The target is a bacterial secondary thiamine-phosphate synthase enzyme. The site considered here is made mostly of loops, with smaller contributions from strands and a helix.

Target sequence: MQILEIRTTQREELKDITHLISQEIKKQNWQDGILTIFSPHTTGGITINEGADPSVAQDIIKTLKRVIPLNWDYSHLEGNSDAHIKTSLIGSSEQVIVSNGKIMLGTWQKIFFAEFDGPRNRKVWLQFIKN

The binder is an antibody Fv with this starting sequence: VH: EVQLVESGGGLVQPGGSLRLSCAASGFTFSSYDMNWVRQAPGKGLEWVSWIIRQINKTYYADSVKGRFTISRDNAKNSLSLQMNSLRDEDTAVYYCARLGREDDEYGMDVWGQGTTVTVSS VL: DIQMTQSPSSVSASVGDRVTITCRASQGVGLLLAWYQQKPGKAPKFLIYAASNLASGVPSRFSGSGSGTDFTLTISSLQPEDFATYYCLQLGKGPLTFGGGTKVEIK

Structure prediction before any mutation:
């Protein structure tokens, strides 16, 4: 298992981590298999979506803020229930195919760390399973 | 280096007021909840107040409700405790403490050195 | 409010001894319990979070266990620097409450 260190700069953002994952694939010489990308956090998740037009990520964040507001009748003492719910909806992990040392993504796809309670230093766990 | 430095302690008569300050450095202050904890001479630790990072929601121990007000200024990296209607039993060392984030080391993980408040006739 | 009953209130021990300190909560707090070490004239030092996890830089001779209402701090082989007062803190329900403390003294 490998661990990426990530720094987020806003309370809520989709941070493109595709290049960090590609660098780790090269460093570890991972050629062919399945890569699991896991967020060990309850207020930050992993998602794959369009990275070519930044407006898509902006619309995702803006819409989640509207539908799951920061201020509502929540019980959690830390006051960040919105982040926990968004993380549950986005999910904590993704799987990608690695072939010939490359991440197999569609033309517009990027791998995002979805931050919902930043800014923070975050970890992303990578587990590779060889063919 | 992560640091918290309290100031504003002193000698005050019963019924008086003091304002404590805590200067934070070495971390993103606005990302952490903050607490005040006090310790009377020869006694144990007593939680006093908690302020949430994003909503400015506040919590108080019953012994200080209505008399103490916790506040923060995220632009100045400062935490404050306004103490009014002080009593002899408020005599203590007052600590500023950072609350670690959930999914990290959840607890009061960084403490200041404390500032002493003495309430005496 | 949740009362934290910490025992013993003090213990005399020698270097190398195994020391066990307990905290009991009046209501369940899940795993949301922390331990602190305090030396005279100093601020508390963070030891254990979530009942059993060592904070950064804490020696492996310290360990924590328990859940719900009953919690234990253990020092497996007491060192000269471990003579101090130890406190538990529950973070499960507001208001936050500390145990009364356990003073570990040289025998």
């Amino acid at each position: 298992m490998q661990i990426l260190e990530i720094r987020t700069t806003q309370r809520e953002e989709l941070k493109d981590i595709t290049h960090l994952i590609s660098q780790e694939i090269k460093k570890q010489n991972w050629q062919d298999g399945i890569l699991t990308i896991f967020s060990p956090h309850t207020t930050g998740g992993i998602t794959i979506n369009e990275g070519a037009d930044p407006s898509v990520a902006q619309d995702i964040i803006k819409t989640l803020k509207r539908v799951i507001p920061l201020n509502w009748d929540y019980s959690h003492l830390e006051g960040n229930s919105d982040a926990h719910i968004k993380t549950s909806l986005i999910g904590s992990s993704e799987q990608v195919i690695v072939s010939n040392g490359k991440i197999m993504l569609g033309t517009w796809q990027k791998i995002f760390f979805a931050e919902f309670d930043g800014p923070r230093n975050r970890k992303v766990w990578l587990q590779f399973i060889k063919n | 280096e992560v640091q918290l430095v309290e100031s504003g302690g002193g000698l005050v008569q019963p019924g008086g007021s003091l304002r404590l300050s805590c200067a934070a450095s070495g971390f993103t202050f606005s990302s952490y909840d903050m607490n005040w904890v006090r310790q009377a001479p020869g006694k144990g630790l007593e939680w006093v107040s908690w302020i949430i990072r994003q909503i400015n929601k506040t919590y108080y121990a019953d012994s200080v409700k209505g008399r103490f007000t916790i506040s923060r200024d995220n632009a100045k990296n400062s935490l404050s405790l306004q103490m009014n209607s002080l009593r002899d039993e408020d005599t203590a060392v007052y600590y500023c403490a950072r609350l670690g984030r959930e999914d990290d080391e959840y607890g009061m993980d960084v403490w200041g050195q404390g500032t002493t408040v003495t309430v005496s006739s | 409010d949740i009362q934290m009953t910490q025992s013993p209130s003090s213990v005399s021990a020698s270097v190398g001894d195994r020391v066990t300190i307990t905290c009991r909560a009046s209501q369940g707090v899940g795993l949301l319990l922390a331990w602190y070490q305090q030396k005279p004239g100093k601020a508390p030092k963070f030891l254990i979070y979530a009942a059993s996890n060592l904070a950064s830089g804490v020696p492996s001779r310290f360990s924590g266990s328990g859940s719900g209402t009953d919690f234990t701090l253990t020092i497996s082989s007491l060192q000269p620097e471990d003579f101090a007062t130890y406190y538990c803190l529950q973070l499960g329900k507001g208001p936050l409450t500390f145990g009364g403390g356990t003073k570990v003294e040289i025998k």

On the target, the loops supply R11, L70, N71, L77, E78, G79, D117, G118 and P119, the strands supply R7, R120 and N121, and N80 is helical. Binder residues are marked HC (heavy chain) or LC (light chain) and numbered sequentially along each chain.

Every structure here is predicted, and every binding outcome is computed from the modelled interface rather than measured. Each trial makes one or more swaps in the template, the best design so far, and is compared with it.

Trial 1. The starting template has no reliable placement on the target, so its contacts are unknown. What does HC R101->Y + HC D103->A, in CDR-H3, do to binding?

Prediction: The pair is computed to be unfavorable, and the template stays. The loop gives up a positive and a negative charge, but the placement is still uncertain and neither swap can be singled out.

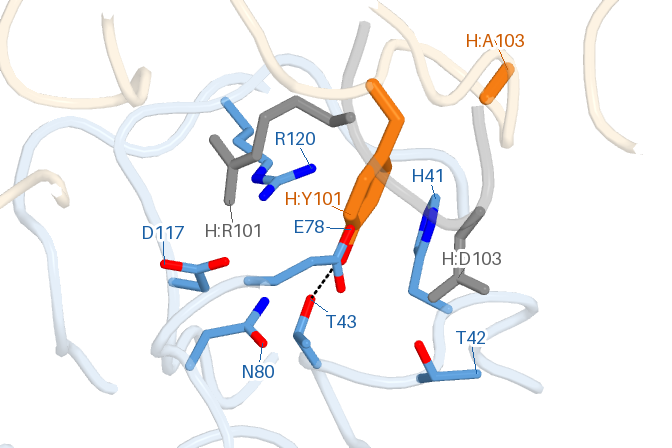
HC R101->Y + HC D103->A near target E78, D117 and R120, with old side chains in gray, new ones in orange and target residues in blue. Dashes in these pictures mark polar contacts in a single prediction; only those that persist from model to model count as bonds in the text.

Trial 2. What follows from HC R53->D + LC G92->K, in CDR-H2 and CDR-L3?

Prediction: Predicted binding is reduced, and both swaps are dropped. One reverses a charge and the other replaces a flexible glycine with a long, positive side chain. No dependable contacts show which matters.

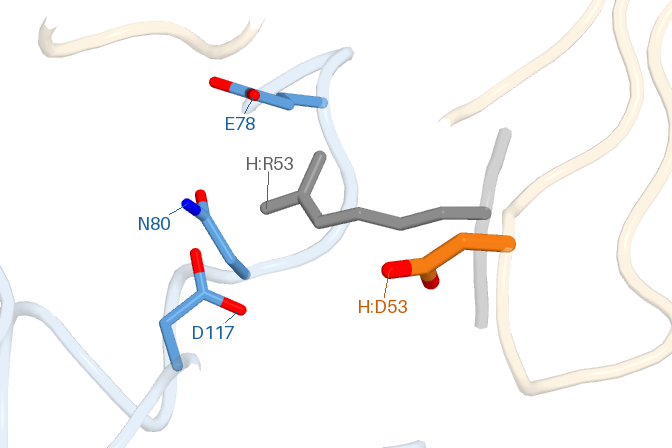
HC R53->D with target E78, N80 and D117.

Trial 3. How does HC R53->L fare on its own?

Prediction: This swap is computed to be unfavorable. The placement remains unsettled, but a lone swap isolates the position: the charge or hydrogen bonding of arginine probably offers something that nonpolar leucine cannot.

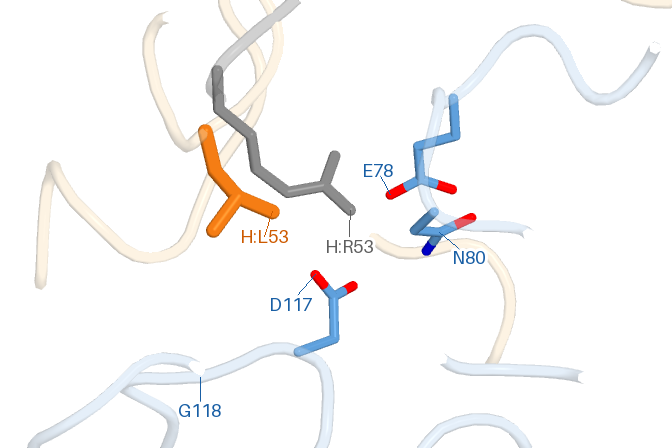
HC R53->L beside target E78, N80, D117 and G118.

Trial 4. What is the effect of HC T28->A + HC Y106->N, in CDR-H1 and CDR-H3?

Prediction: Relative to the template, predicted binding is reduced. The variant loses a small hydroxyl side chain and an aromatic ring, with no trustworthy contacts to explain the result.

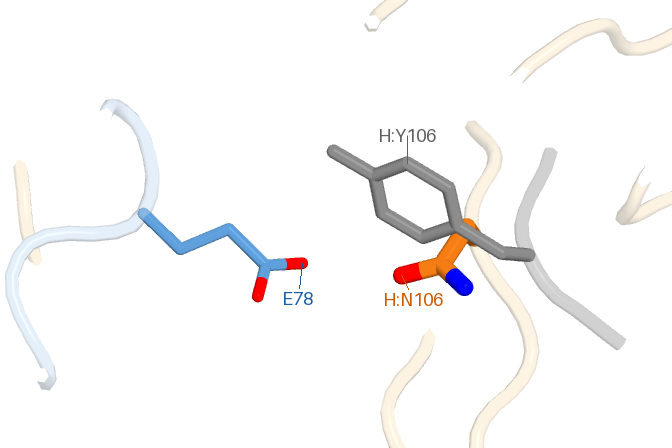
HC Y106->N with target E78.

Trial 5. Both swaps in HC R53->Y + HC Y59->F lie in CDR-H2. How does this variant compare?

Prediction: It is computed to be unfavorable and has no settled placement. Losing the arginine may be enough, as in trial 3, although removing the hydroxyl of HC Y59 could also contribute.

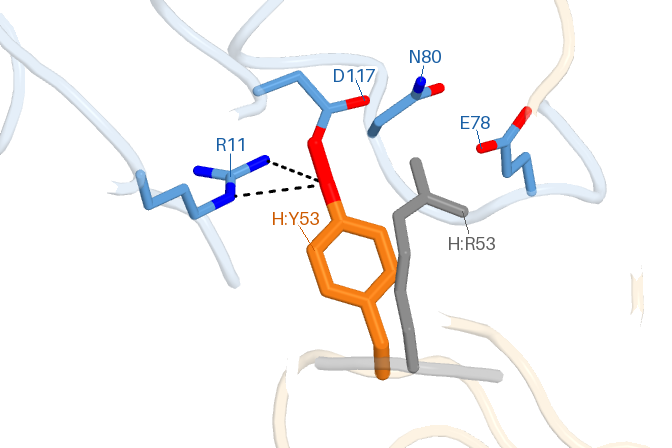
HC R53->Y among target R11, E78, N80 and D117.

Trial 6. What happens when HC I52->K + HC I55->R puts positive charges at two nonpolar CDR-H2 positions?

Prediction: Predicted binding is essentially unchanged, so the template stays. The added charge does not settle the antibody into a reliable position.

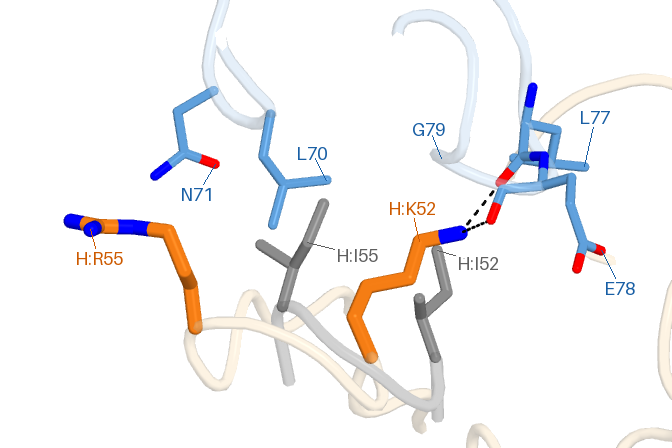
HC I52->K + HC I55->R with target L70, N71, L77 and E78.

Trial 7. HC D104->E lengthens an acidic CDR-H3 side chain by one carbon. What is the result?

Prediction: The swap is computed to be about neutral and is not kept. Preserving the charge may be why little changes, though the contacts remain unknown.

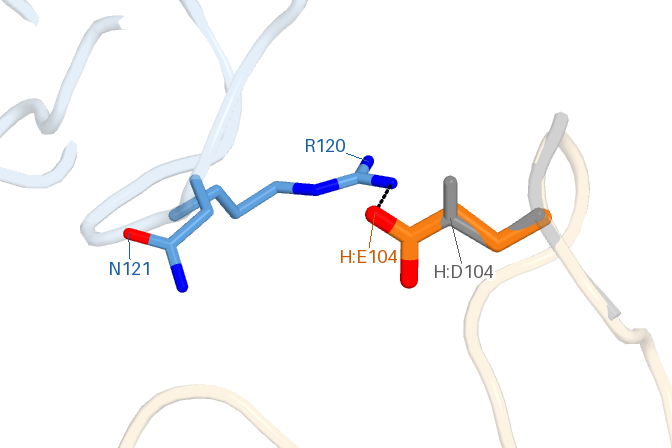
HC D104->E near target R120 and N121.

Trial 8. How does binding respond to HC I52->E + HC R53->H, at neighboring CDR-H2 positions?

Prediction: Predicted binding is reduced, and the placement stays doubtful. Another loss of HC R53 is a plausible cause, but its effect cannot be separated from that of the new acid.

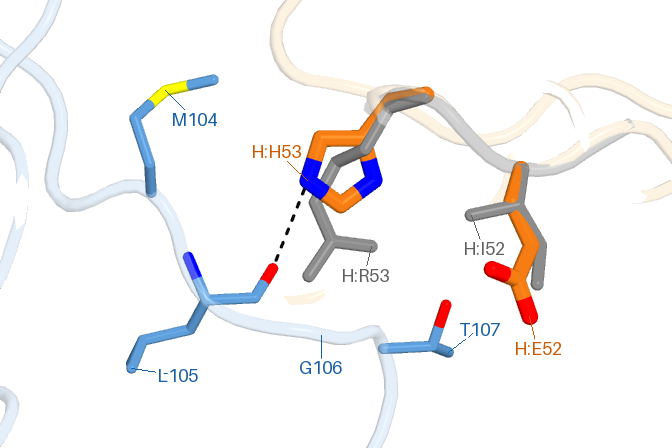
HC I52->E + HC R53->H, with the old binder laid onto the new pose, near target M104, L105, G106 and T107.

Trial 9. What comes of HC S31->N + HC I52->L, in CDR-H1 and CDR-H2?

Prediction: Predicted binding is greatly improved, and this variant becomes the template. The antibody now has a well-defined placement. HC N31 lies against target P119 and hydrogen-bonds to its backbone, while HC L52 rests against target E78.

Asparagine reaches farther than serine, which may bring the target backbone within range. Leucine branches farther from the main chain than isoleucine and may fit better along the nonpolar stem of the glutamate. The swaps arrive together, so the gain belongs to the pair.

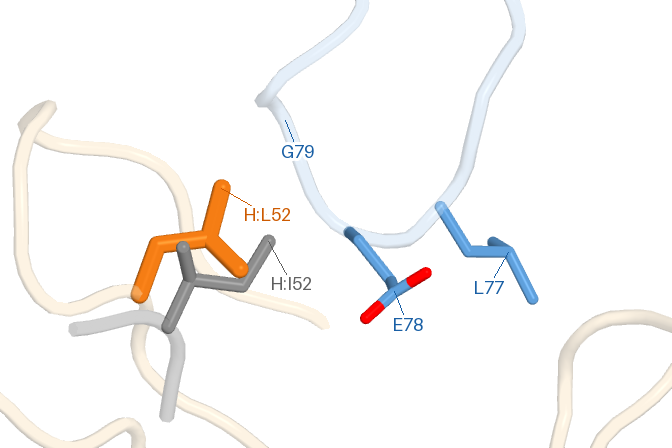
HC I52->L with target L77, E78 and G79.

Trial 10. In the new template, HC R53 forms a salt bridge with target D117, and HC Y59 contacts target L77 and hydrogen-bonds to its backbone. What does HC R53->N + HC Y59->D do?

Prediction: The pair is computed to be strongly unfavorable, and the defined placement is lost. Neutral asparagine cannot form a salt bridge, and aspartate lacks the ring and reach of tyrosine. Either loss could be responsible.

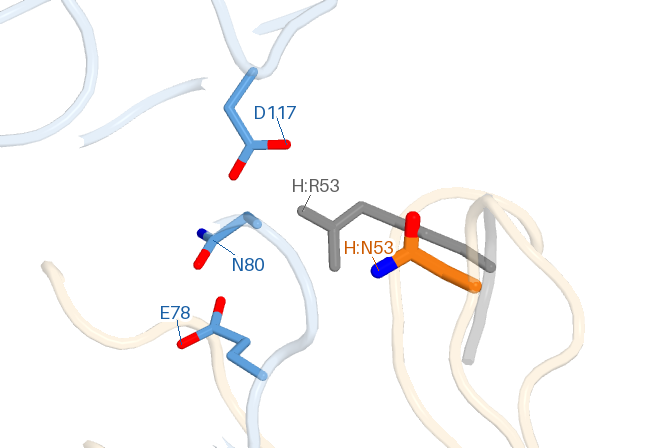
HC R53->N near target E78, N80 and D117.

Trial 11. HC N31 meets target P119, and HC Y106 lies against target E78. What is expected of HC N31->W + HC Y106->N?

Prediction: Predicted binding is sharply reduced, with no reliable placement. Tryptophan may be too bulky to reproduce the backbone hydrogen bond, while asparagine offers target E78 less surface than a ring does.

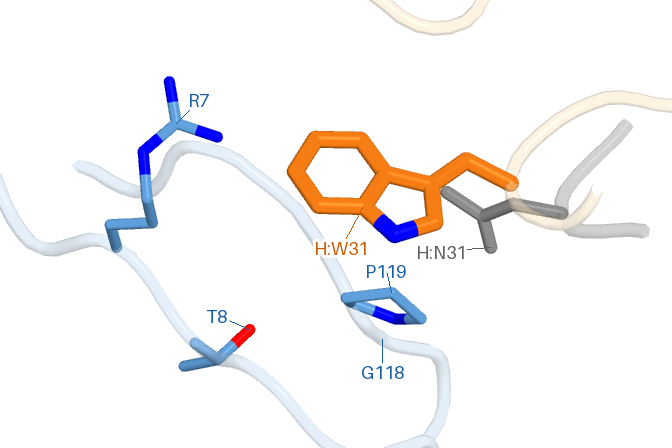
HC N31->W with target R7, T8, G118 and P119.

Trial 12. Starting from those same contacts with target P119 and E78, how does HC N31->S + HC Y106->V fare?

Prediction: This combination is computed to be highly unfavorable, and its placement is uncertain. Both side chains shrink and may fall short of their partners. Because HC Y106 changes too, the trial does not isolate the return to serine.

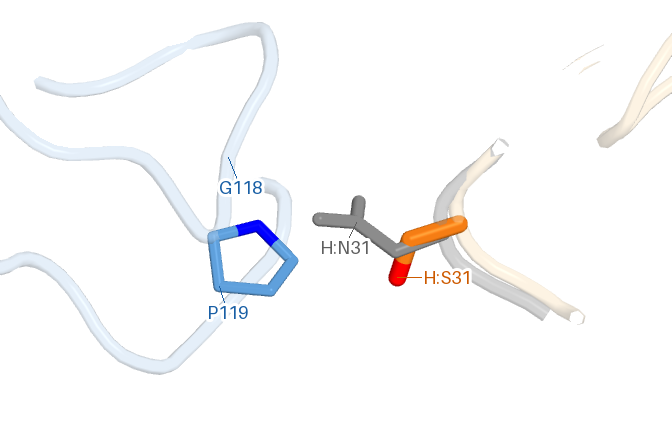
HC N31->S beside target G118 and P119.

Trial 13. HC N31 hydrogen-bonds to the backbone of target P119, and HC R53 pairs with target D117. What follows from HC N31->Y + HC R53->N?

Prediction: Predicted binding is reduced by a wide margin, and no contacts can be assigned with confidence. Both old residues hold the same target loop, so the swaps probably loosen that attachment.

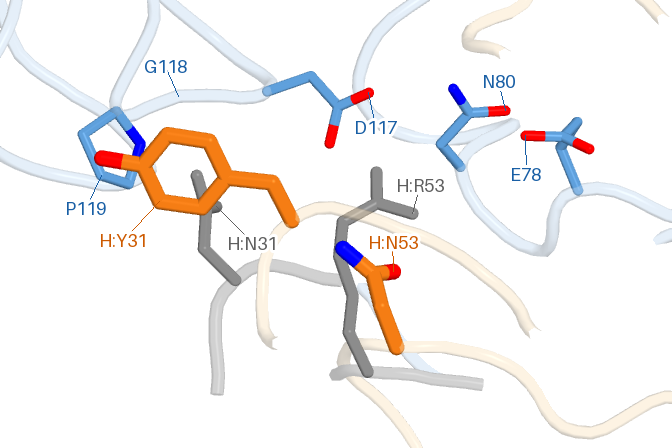
HC N31->Y + HC R53->N with target E78, N80, D117 and P119.

Trial 14. HC R101 forms a salt bridge with target D117 and hydrogen-bonds to its backbone. It also lies against target R120, despite their like charges, and hydrogen-bonds to it through its own backbone. With HC N31 on target P119, what does HC N31->Y + HC R101->Y do?

Prediction: The swaps are computed to be very unfavorable, leaving the placement unresolved. Rigid rings may fit poorly along this loop, but the cost cannot be assigned to either position alone.

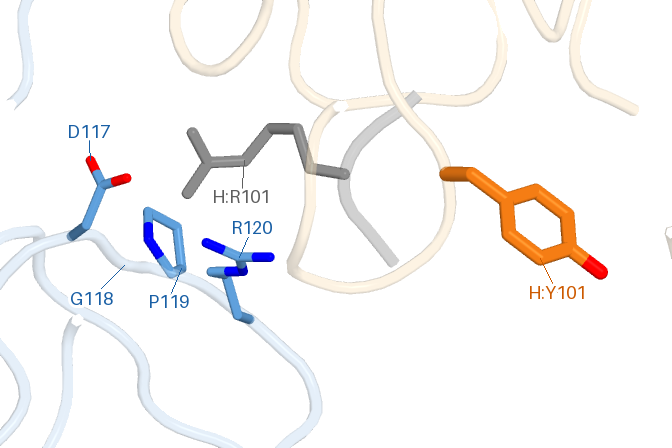
HC R101->Y, with the variant laid onto the earlier design's pose, near target D117, G118, P119 and R120.

Trial 15. HC Q54, in CDR-H2, rests against target R11 and L70. What is the effect of HC Q54->L?

Prediction: The swap is computed to be favorable and joins the template. HC L54 keeps those contacts and also reaches target N80. Leucine probably suits target L70 and the hydrocarbon stem of target R11 better than a polar amide does. The gain comes even though HC R53 now sits near the like charge of target R11.

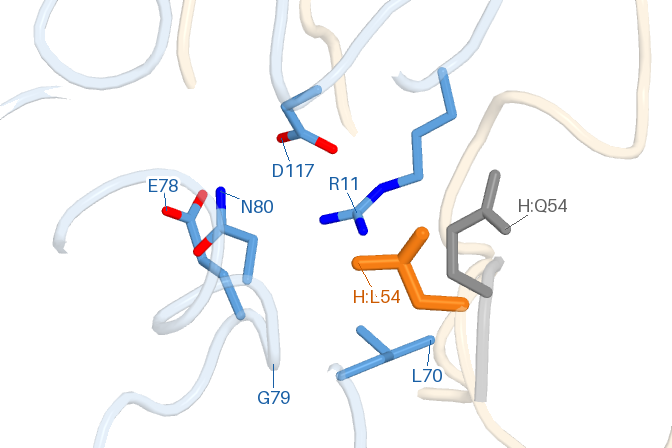
HC Q54->L among target R11, L70 and N80.

Trial 16. HC R101 engages target D117 and R120, while HC E102 forms a salt bridge with target R7 and hydrogen-bonds to the backbone of target N121. How does HC R101->H + HC E102->D compare?

Prediction: Predicted binding is roughly unchanged, and the template stays, but the contacts are rearranged. HC H101 keeps only its packing against target R120. HC D102 now hydrogen-bonds to target H76, N80 and H84 and touches target E78, close to the negative charges of both that residue and target D117.

Meanwhile, the unedited HC D103 gains a salt bridge with target R120 and hydrogen bonds to the side chain and backbone of target T43. These new interactions appear to offset the lost ones.

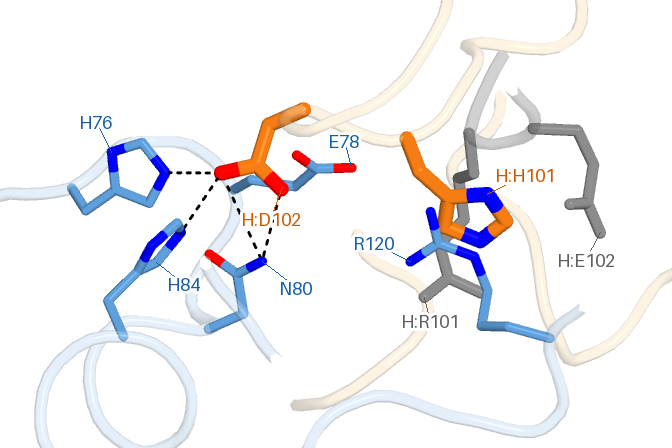
HC R101->H + HC E102->D, with the old binder laid onto the new pose, near target H76, E78, N80, H84 and R120.

Trial 17. HC I55, in CDR-H2, contacts target L70, and LC G94, in CDR-L3, only grazes target L77. What comes of HC I55->L + LC G94->V?

Prediction: Predicted binding is improved, and both swaps are kept. HC L55 touches target N71 as well as L70, and LC V94 sits against target L77. The reshaped heavy-chain side chain and the added bulk of valine probably fill space next to the target leucines, though their separate shares are unknown.

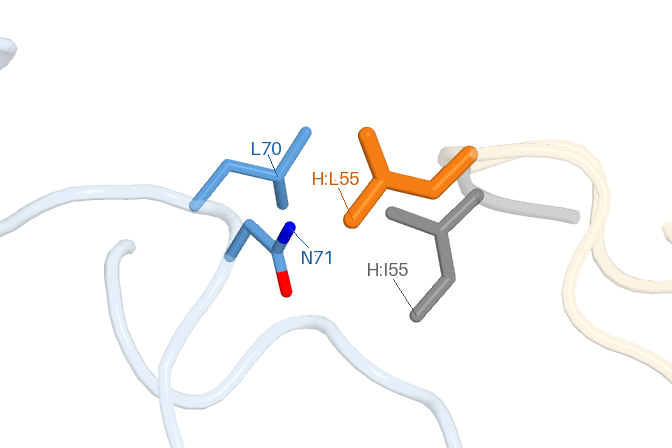
HC I55->L with target L70 and N71.

The best design overall is the trial 17 variant, which carries HC S31->N + HC I52->L + HC Q54->L + HC I55->L + LC G94->V. Its predicted binding is far better than that of the start, and its interface is modelled with confidence.

Final sequence: VH: EVQLVESGGGLVQPGGSLRLSCAASGFTFSNYDMNWVRQAPGKGLEWVSWILRLLNKTYYADSVKGRFTISRDNAKNSLSLQMNSLRDEDTAVYYCARLGREDDEYGMDVWGQGTTVTVSS VL: DIQMTQSPSSVSASVGDRVTITCRASQGVGLLLAWYQQKPGKAPKFLIYAASNLASGVPSRFSGSGSGTDFTLTISSLQPEDFATYYCLQLGKVPLTFGGGTKVEIK

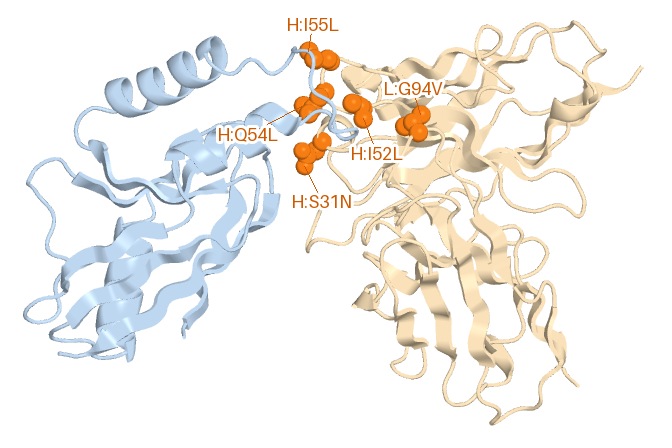
The whole final complex, with the target in pale blue, the binder in pale orange and side chains that differ from the start as orange spheres.

The predictions favor a binder that meets one part of this site with polar groups and another with nonpolar surface. On the polar side, HC R53 and HC R101 bring positive charge to target D117, HC E102 brings an acid to target R7, and the amide side chain of HC N31 reaches the backbone of target P119. On the other side, leucines at HC 52, 54 and 55 cover target E78, L70 and nearby residues. Aromatic HC W50 and HC Y59 join LC V94 around target L77, and HC Y106 lays a ring against target E78.

The predictions argue most consistently against replacing HC R53, since every variant lacking it ranks lower. They also discourage replacing HC N31, HC Y59 or HC Y106, or putting tyrosine at HC 101, although that evidence comes only from paired swaps. CDR-H3 appears to tolerate a different arrangement when new polar contacts make up for those it loses.